Reading an antibody interface with a Paracoccus SMI1/KNR4 family protein

The starting design is an antibody Fv that meets its target, an SMI1/KNR4 family protein from Paracoccus, mainly through the three heavy-chain CDR loops. Every structure and binding outcome here is computed by a prediction model, not measured.

Target sequence: MTSLFKLVLDEERTLRPAFILERGFSARVFPDHIDRNEFFSFAARDQNETAESVAIHHAEYGAEEETLIRNDVSSAWKAVFELSHEDIVVEFAGRNLFLWLPAGEHMYVAFGSSAIIEALGDLNDLNREFDEYVEESGLTEQGKAFLRDCSRKYCL

Starting design: VH: QVQLQQSGAEVKKPGESLKISCKGSGYSFKFFWLGWVRQMPGKGLEWMGIIYQRRGEIRYSPSFQGQVTISADKSISTAYMQWSSLKASDTAMYYCAREPKPFFGRSPYFTTNPDNIWGQGTMVTVSS VL: DIQMTQSPSTLSASVGDRVTITCRASQSVYNDLAWYQQKPGKAPKLLIYQAKYLQSGVPSRFSGSESGTEFTLTISSLQPDDFATYYCQQLKEDPYTFGQGTKLEIK

A model of the two together, with the target as the first chain:
């Protein structure tokens, strides 16, 4: 059975646009590493009041993926923080909100139901913040190119 | 030229307050982690805390939590460290530093060139 | 908190010697380790980031390596300019602790 990690990420550990399109999902790119407050904010937007389990699908570079289950948001954040050097896909209990946290953490992608994703903020404001981060946060030209490509692929 | 310019040396008495500064120039202040490091005379380096101005995020070493206040005014690219009541044991050199970015993954997707820039230090002497 | 245990505390060596300084982390920090050089009266200077990569402008006689939780700074042929105190720092999680330092004395 194909894992969610392999359904979501391609062989280069990059988010598959097809996963988003096939499910009628939307996506937004965010600059910088995710912090605790942002993670809790996403968790609060998951509209599953009866289930608190968070699945954390993760893999070191070149290794097979593993999945951790956590029963509350605080322990899920601790696991995400401790795994920050790995490629991570977070699946919230409602299965309608996901995060892609690539190793290297100069950006992340939230994706899921359009209702949740479109409520994350004004798209123009989000794009402006992302572009400013790309240009001014000390990335290499290779890093800038990667982030610009992500913005093009996921937030057209 | 990226620089961190710290305020001048201070000679204080126990119980007095103090606010020292660290001004960044030549870069976009809000997008970089700025750390504070103490070095007591003849001793090693101690990490005190860090501020990330983009998010207003401040974190302290447990050893310094409640002992000092870290703040910043990003409109003038300046970070501060503040004591409400100095002790003789606060006598030390205090450095600010633009930290190397801590999340260098093993992924081949992109890289940063970590620029680690230190201020010149502020000597604080607290004695009767 | 992650403790960084640095050894030796003091090291005496001659110009041309190969010297090795070691840091051990109390738990995994992956490759999130930096090495610094500090000369008397000066701020620390970054030498090595991510355990093994040289900062721009650092001479190639400096190198870093890792094995599990043990990290090593090596100077392949000691020069007079290398007299200094050396610190490691883990950058995996706060508090971003330093090792206690190694004073390198040139004979």
């Amino acid at each position: 059975m194909t894992s969610l990690f392999k359904l979501v990420l391609d062989e280069e550990r990059t988010l598959r646009p097809a996963f988003i399109l096939e499910r009628g999902f939307s996506a937004r790119v965010f600059p910088d590493h995710i912090d605790r407050n942002e993670f809790f904010s996403f968790a609060a937007r998951d509209q599953n009041e009866t289930a608190e389990s968070v699945a954390i699908h993760h893999a070191e570079y070149g290794a097979e993926e593993e999945t951790l289950i956590r029963n509350d948001v605080s322990s899920a954040w601790k696991a995400v923080f401790e795994l920050s050097h790995e490629d991570i896909v977070v699946e919230f209990a409602g299965r309608n909100l996901f995060l892609w946290l690539p190793a290297g953490e100069h950006m992340y992608v939230a994706f899921g139901s359009s209702a949740i994703i479109e409520a994350l903020g004004d798209l123009n404001d989000l794009n402006r913040e992302f572009d400013e981060y790309v240009e001014e946060s000390g990335l290499t030209e290779q890093g800038k190119a990667f982030l610009r490509d992500c913005s093009r692929k996921y937030c057209l | 030229q990226v620089q961190l310019q710290q305020s001048g040396a201070e000679v204080k008495k126990p119980g007095e307050s103090l606010k020292i500064s660290c001004k960044g120039s030549g870069y976009s202040f809000k997008f970089f982690w700025l750390g504070w490091v103490r070095q007591m005379p003849g001793k090693g380096l101690e990490w005190m805390g860090i501020i990330y101005q983009r998010r207003g995020e401040i974190r302290y070493s447990p050893s310094f939590q409640g002992q000092v206040t870290i703040s910043a005014d990003k409109s003038i690219s300046t970070a501060y460290m503040q004591w409400s009541s100095l002790k003789a044991s606060d006598t030390a050199m205090y450095y600010c530093a633009r930290e190397p970015k801590p999340f260098f993954g093993r992924s081949p997707y992109f890289t940063t060139n970590p620029d680690n820039i230190w201020g010149q230090g502020t000597m604080v002497t607290v004695s009767s | 908190d992650i403790q960084m245990t640095q050894s030796p505390s003091t090291l005496s060596a001659s110009v041309g010697d190969r010297v090795t300084i070691t840091c051990r982390a109390s738990q995994s920090v992956y490759n999130d380790l930096a090495w610094y050089q500090q000369k008397p009266g000066k701020a620390p200077k970054l030498l090595i980031y991510q355990a093994k990569y040289l900062q721009s402008g650092v001479p190639s006689r400096f190198s870093g390596s890792e094995s599990g939780t043990e990290f090593t700074l090596t100077i392949s042929s000691l020069q007079p300019d290398d007299f200094a105190t050396y610190y490691c720092q883990q950058l995996k999680e706060d508090p971003y602790t330093f090792g206690q330092g190694t004073k390198l004395e040139i004979k």

Numbering runs sequentially along each chain. In CDR-H1, heavy F31 lies against target E132, Y133 and E136, on a helix. CDR-H2 faces acidic target D32, D35 and E38. In CDR-H3, heavy F110 reaches target H106, G143, F146 and L147, while light Y30 and K92 touch target H85.

The first mutant swaps R to K at heavy position 55 and T to D at heavy 112. The arginine forms salt bridges with target D32, D35 and E38; the threonine touches target H106. Binding is predicted to improve. Heavy K55 keeps the bridges to D35 and E38, heavy D112 grazes target T140, and heavy Y52 and E57 gain contact with target H33. The slimmer lysine may let its neighbors settle closer, though either swap could be responsible. This becomes the current lead.

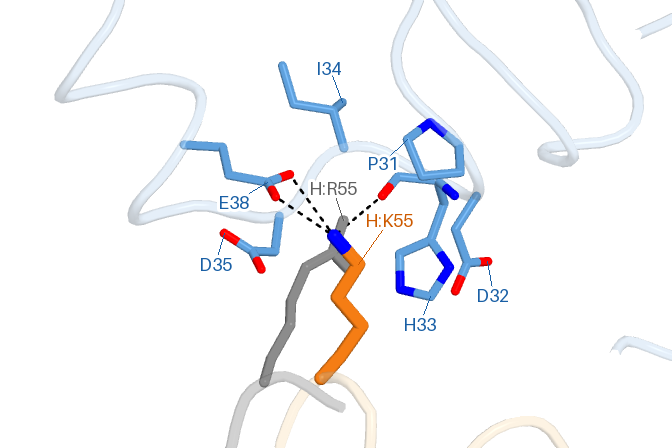
R to K at heavy 55 near target D32, H33, D35 and E38, with the old side chain gray, the new one orange and target residues blue. Dashes in these pictures mark polar contacts in a single prediction; the text counts only contacts that most of the models share.

Next come P to H at heavy 100 and S to H at heavy 107, where neither old residue has a steady target contact. The calculation finds little difference. Heavy H107 hydrogen-bonds to target E105, apparently to little benefit, and the lead stays.

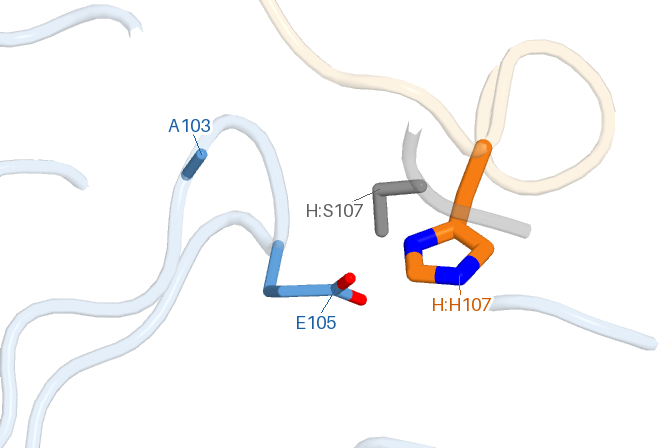
S to H at heavy 107, beside target A103 and E105.

Three heavy swaps follow: Y to W at 52, R to Q at 106 and Y to F at 109. The old residues respectively hydrogen-bond to target D32, touch target Y61 and brush target G143. The result is a predicted loss. Heavy W52 keeps its bond and heavy F109 gains contacts, but target Y61 is released, and heavy K55 and E57 lose their bonds to target D35 and H33. These mixed changes point to no single cause.

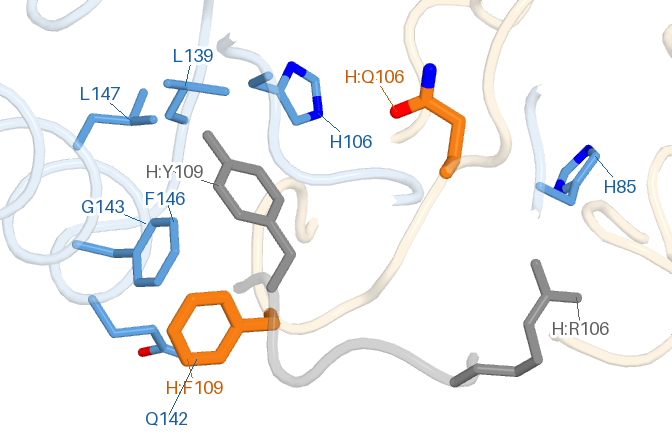
Y to F at heavy 109 and R to Q at heavy 106, with target H85, H106, Q142 and F146.

Another mutant swaps F to V at heavy 32, which rests against target S137 and G138, and E to G at heavy 57, which hydrogen-bonds to target H33. It is strongly disfavored by the calculation, and the antibody cannot be placed reliably. Both side chains shrink, plausibly removing support at two sites.

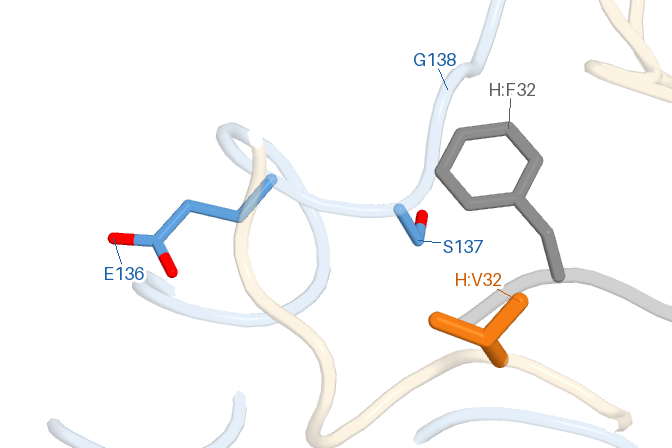
F to V at heavy 32, near target E136, S137 and G138.

Now F becomes S at heavy 31, and F becomes Y at heavy 110. The first ring covers the helix around target Y133; the second residue touches target G143 and bonds through its backbone to target T140. A large predicted loss follows, with no dependable bound structure. Serine may leave the helix uncovered, but the added hydroxyl could also contribute.

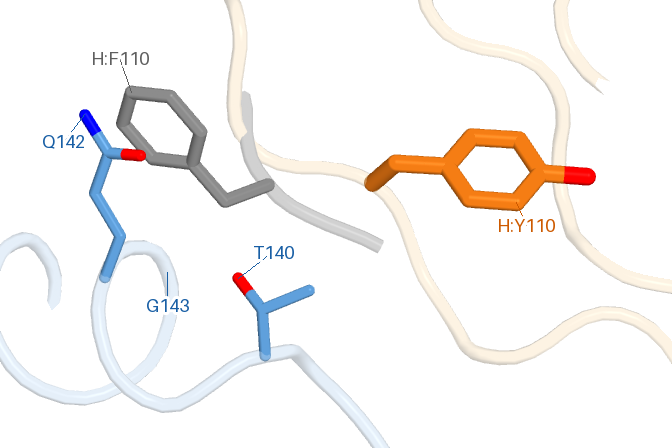
F to Y at heavy 110, near target T140, Q142 and G143.

The next mutant takes F to Y at heavy 31, on that same helix, and R to F at heavy 54, which pairs with target D32. Predicted binding is essentially unchanged, so the lead stays. Heavy Y31 adds a hydrogen bond to target E132, while heavy F54 trades its salt bridge for contact with target P31, and heavy K55 loses its bridge to target D35. The effects may cancel.

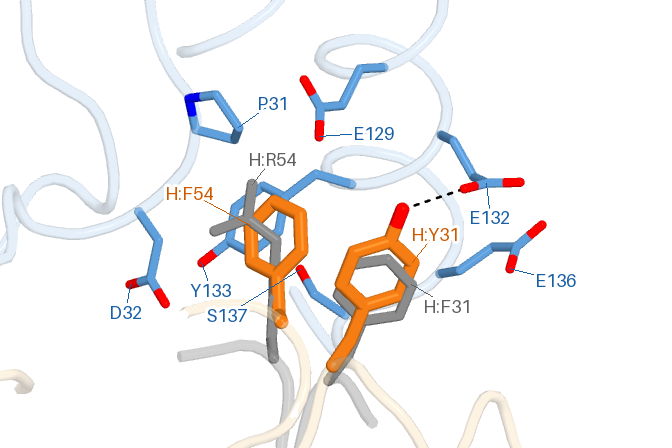
F to Y at heavy 31 and R to F at heavy 54, with target P31, D32, E132 and Y133.

F to Y at heavy 31 returns, with P to H at heavy 100 and V to I at light 29. Of the old residues, only the phenylalanine steadily touches the target. This mutant is superior by the score and becomes the current lead. Heavy Y31 again bonds to target E132, heavy H100 skims target G138, and light I29 stays out of contact. Keeping the ring while adding a hydroxyl is a plausible benefit, though no mutant isolates it.

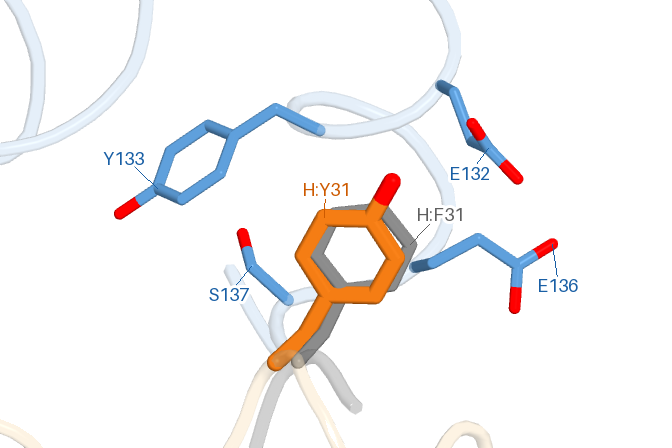
F to Y at heavy 31, against target E132, Y133, E136 and S137.

Y to M at heavy 31 is then paired with K to I at heavy 101. The tyrosine bonds to target E132, and the lysine to target D32, H33 and the E105 backbone. The pair is predicted to impair binding. Heavy M31 retains only target Y133 and E136, and heavy I101 has no lasting contact, probably because neither can replace those polar bonds.

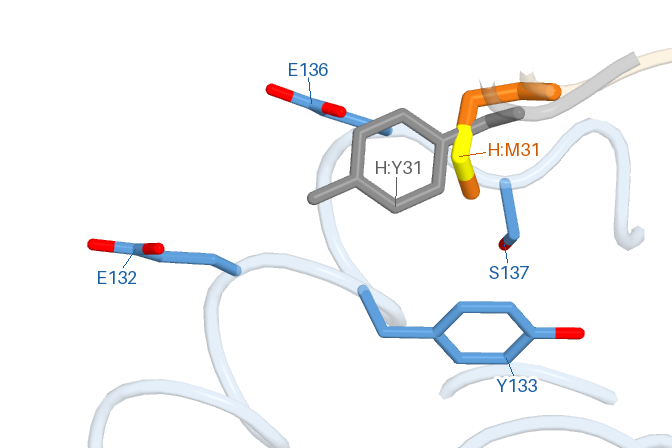
Y to M at heavy 31, with target E132, Y133, E136 and S137.

Another heavy trio swaps Y to R at 31, Y to W at 52 and R to Y at 54. The old residues bond respectively to target E132, to D32, and to both D32 and E129. The mutant is far inferior by the score, and its placement is uncertain. An acidic helix might seem to invite arginine, but losing the ring there, along with the salt bridges of heavy 54, may cost more.

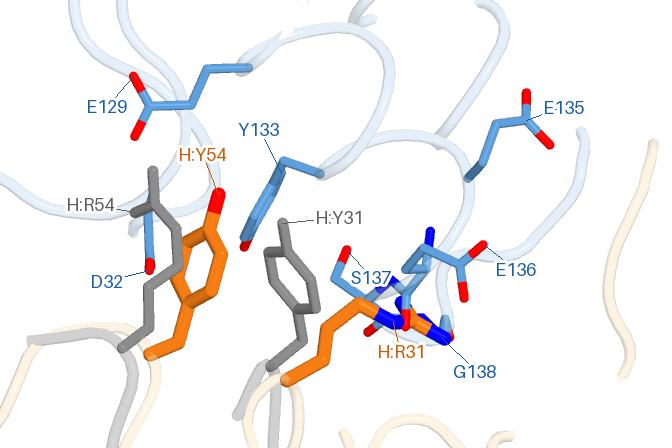
Y to R at heavy 31 and R to Y at heavy 54, laid onto the earlier pose near target D32, E129, Y133 and E136.

Next, Y to V at heavy 31 accompanies E to R at heavy 57, replacing the partners of target E132 and H33. The predicted loss is large, and no trustworthy complex emerges. Valine may be too short to cover the helix, and arginine may sit poorly beside positive heavy K55.

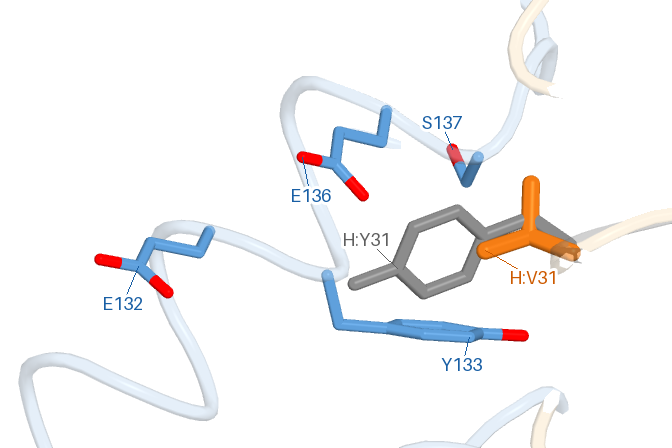
Y to V at heavy 31, near target E132, Y133, E136 and S137.

Within CDR-H3, G becomes D at heavy 105 and F becomes W at heavy 110. The glycine just brushes target Y61; the phenylalanine touches target Q142, G143 and F146. This is a predicted gain and becomes the current lead. The antibody shifts, and heavy W110 reaches target E105, H106, L139, G143, F146 and L147, while heavy D105 makes a backbone hydrogen bond with target G104. The larger ring probably fills this partly hydrophobic site better, though the swaps may share the credit.

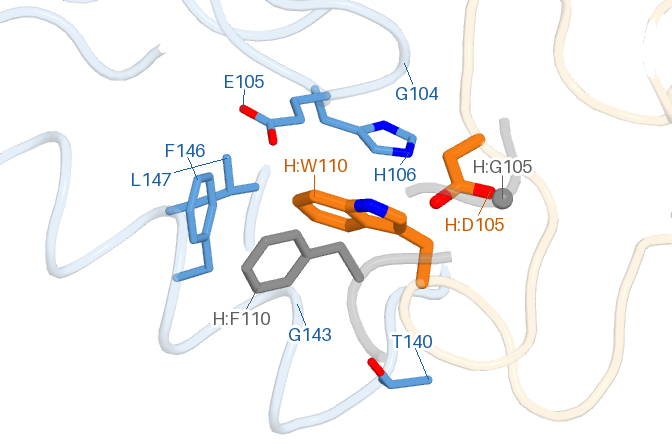
F to W at heavy 110 and G to D at heavy 105, with target G104, H106, F146 and L147.

R to F at heavy 54 now joins Y to E at heavy 109. The arginine pairs with target D32, and the tyrosine bonds through its backbone to target T140 and Q142. The calculation disfavors this mutant. Heavy F54 touches target P31, E129 and Y133, but the bridges to target D32 and D35 disappear, and heavy E109 loses target Q142. Weaker charge pairing is a likely contributor.

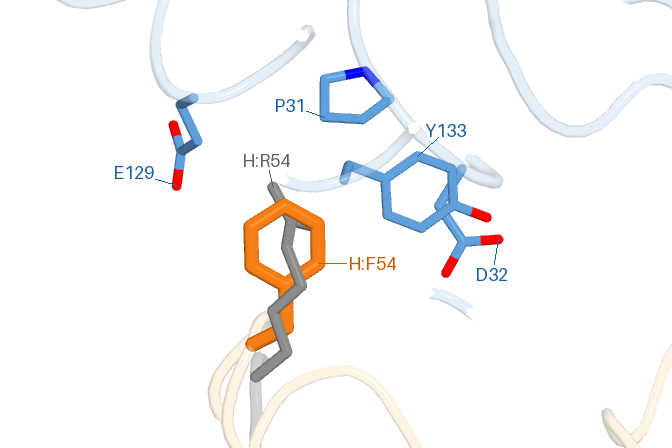
R to F at heavy 54, among target P31, D32, E129 and Y133.

The same R to F at heavy 54 is combined with S to H at heavy 107, which has no steady contact, and T to L at heavy 111, which grazes target G138 and T140. Binding is predicted to weaken. Heavy H107 bonds to target E105 and heavy L111 makes only faint contact, apparently too little to offset the same two lost bridges.

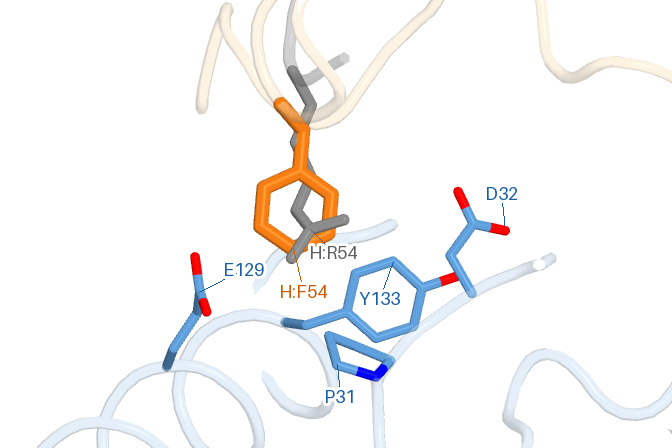
R to F at heavy 54 in this combination, with target P31, D32, E129 and Y133.

F to Y at heavy 104 comes with K to R at light 92. The phenylalanine nestles among target D32, H33, G104, E105 and H106; the lysine touches target H85. The mutant is inferior by the score. Light R92 hydrogen-bonds to target H85, but heavy Y104 leaves its niche and also meets H85, suggesting that the niche has no room for a hydroxyl.

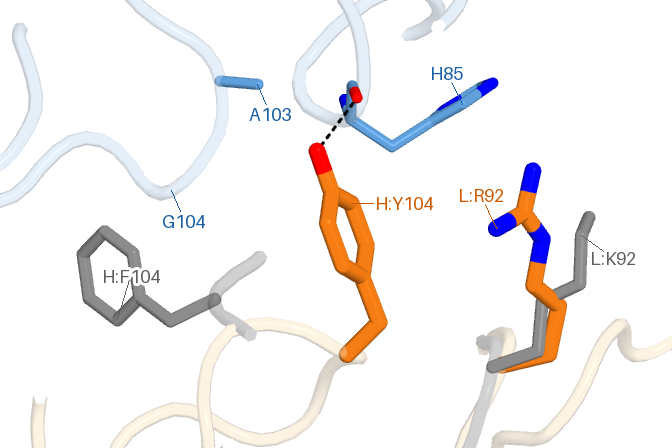
F to Y at heavy 104 and K to R at light 92, with the old binder laid onto the new pose near target H85, A103 and G104.

A further mutant swaps Y to R at heavy 31, Y to L at heavy 52 and P to K at heavy 108. The tyrosines bond to target E132 and D32 respectively, and the proline skims target T140 and Q142. It is predicted to impair binding severely, leaving the docking uncertain. Losing two rings and their hydrogen bonds is a plausible cause.

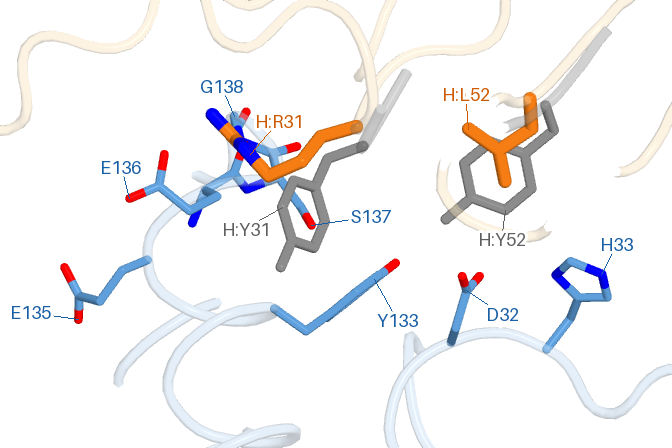
Y to R at heavy 31 and Y to L at heavy 52, laid onto the earlier pose near target D32, H33, Y133 and E136.

The best design overall is the lead that introduced heavy D105 and W110. It also carries heavy Y31, K55, H100 and D112 and light I29. Its interface is modelled with confidence, and its predicted binding is far better than at the start.

Final design: VH: QVQLQQSGAEVKKPGESLKISCKGSGYSFKYFWLGWVRQMPGKGLEWMGIIYQRKGEIRYSPSFQGQVTISADKSISTAYMQWSSLKASDTAMYYCAREHKPFFDRSPYWTDNPDNIWGQGTMVTVSS VL: DIQMTQSPSTLSASVGDRVTITCRASQSIYNDLAWYQQKPGKAPKLLIYQAKYLQSGVPSRFSGSESGTEFTLTISSLQPDDFATYYCQQLKEDPYTFGQGTKLEIK

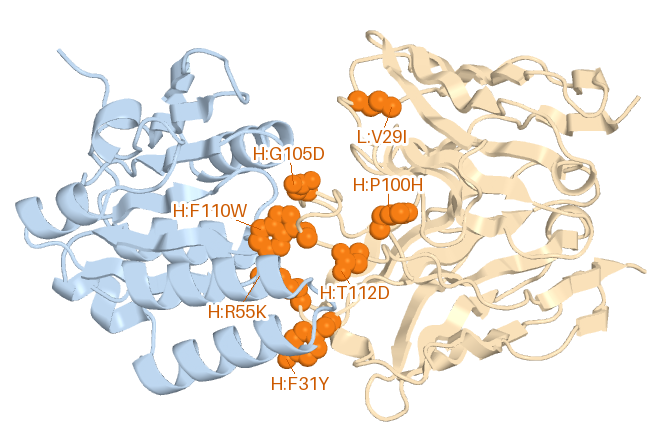
The final complex, with the target pale blue, the binder pale orange and side chains that differ from the start as orange spheres.

Because swaps came in groups, the preferences at single positions are inferences. The predictions favor aromatic cover: tyrosine at heavy 31 against the target E132 to E136 helix, phenylalanine at heavy 32 over target S137 and G138, phenylalanine at heavy 104 between target H33 and H106, and tryptophan at heavy 110 against target L139, F146 and L147. Around acidic target D32, D35 and E38, they favor positive heavy R54 and K55, supported by hydrogen bonds from heavy Y52 and E57, with lysine kept at heavy 101 near target H106. They argue against nonaromatic residues at heavy 31, trading salt bridges for rings, and adding a hydroxyl at heavy 104.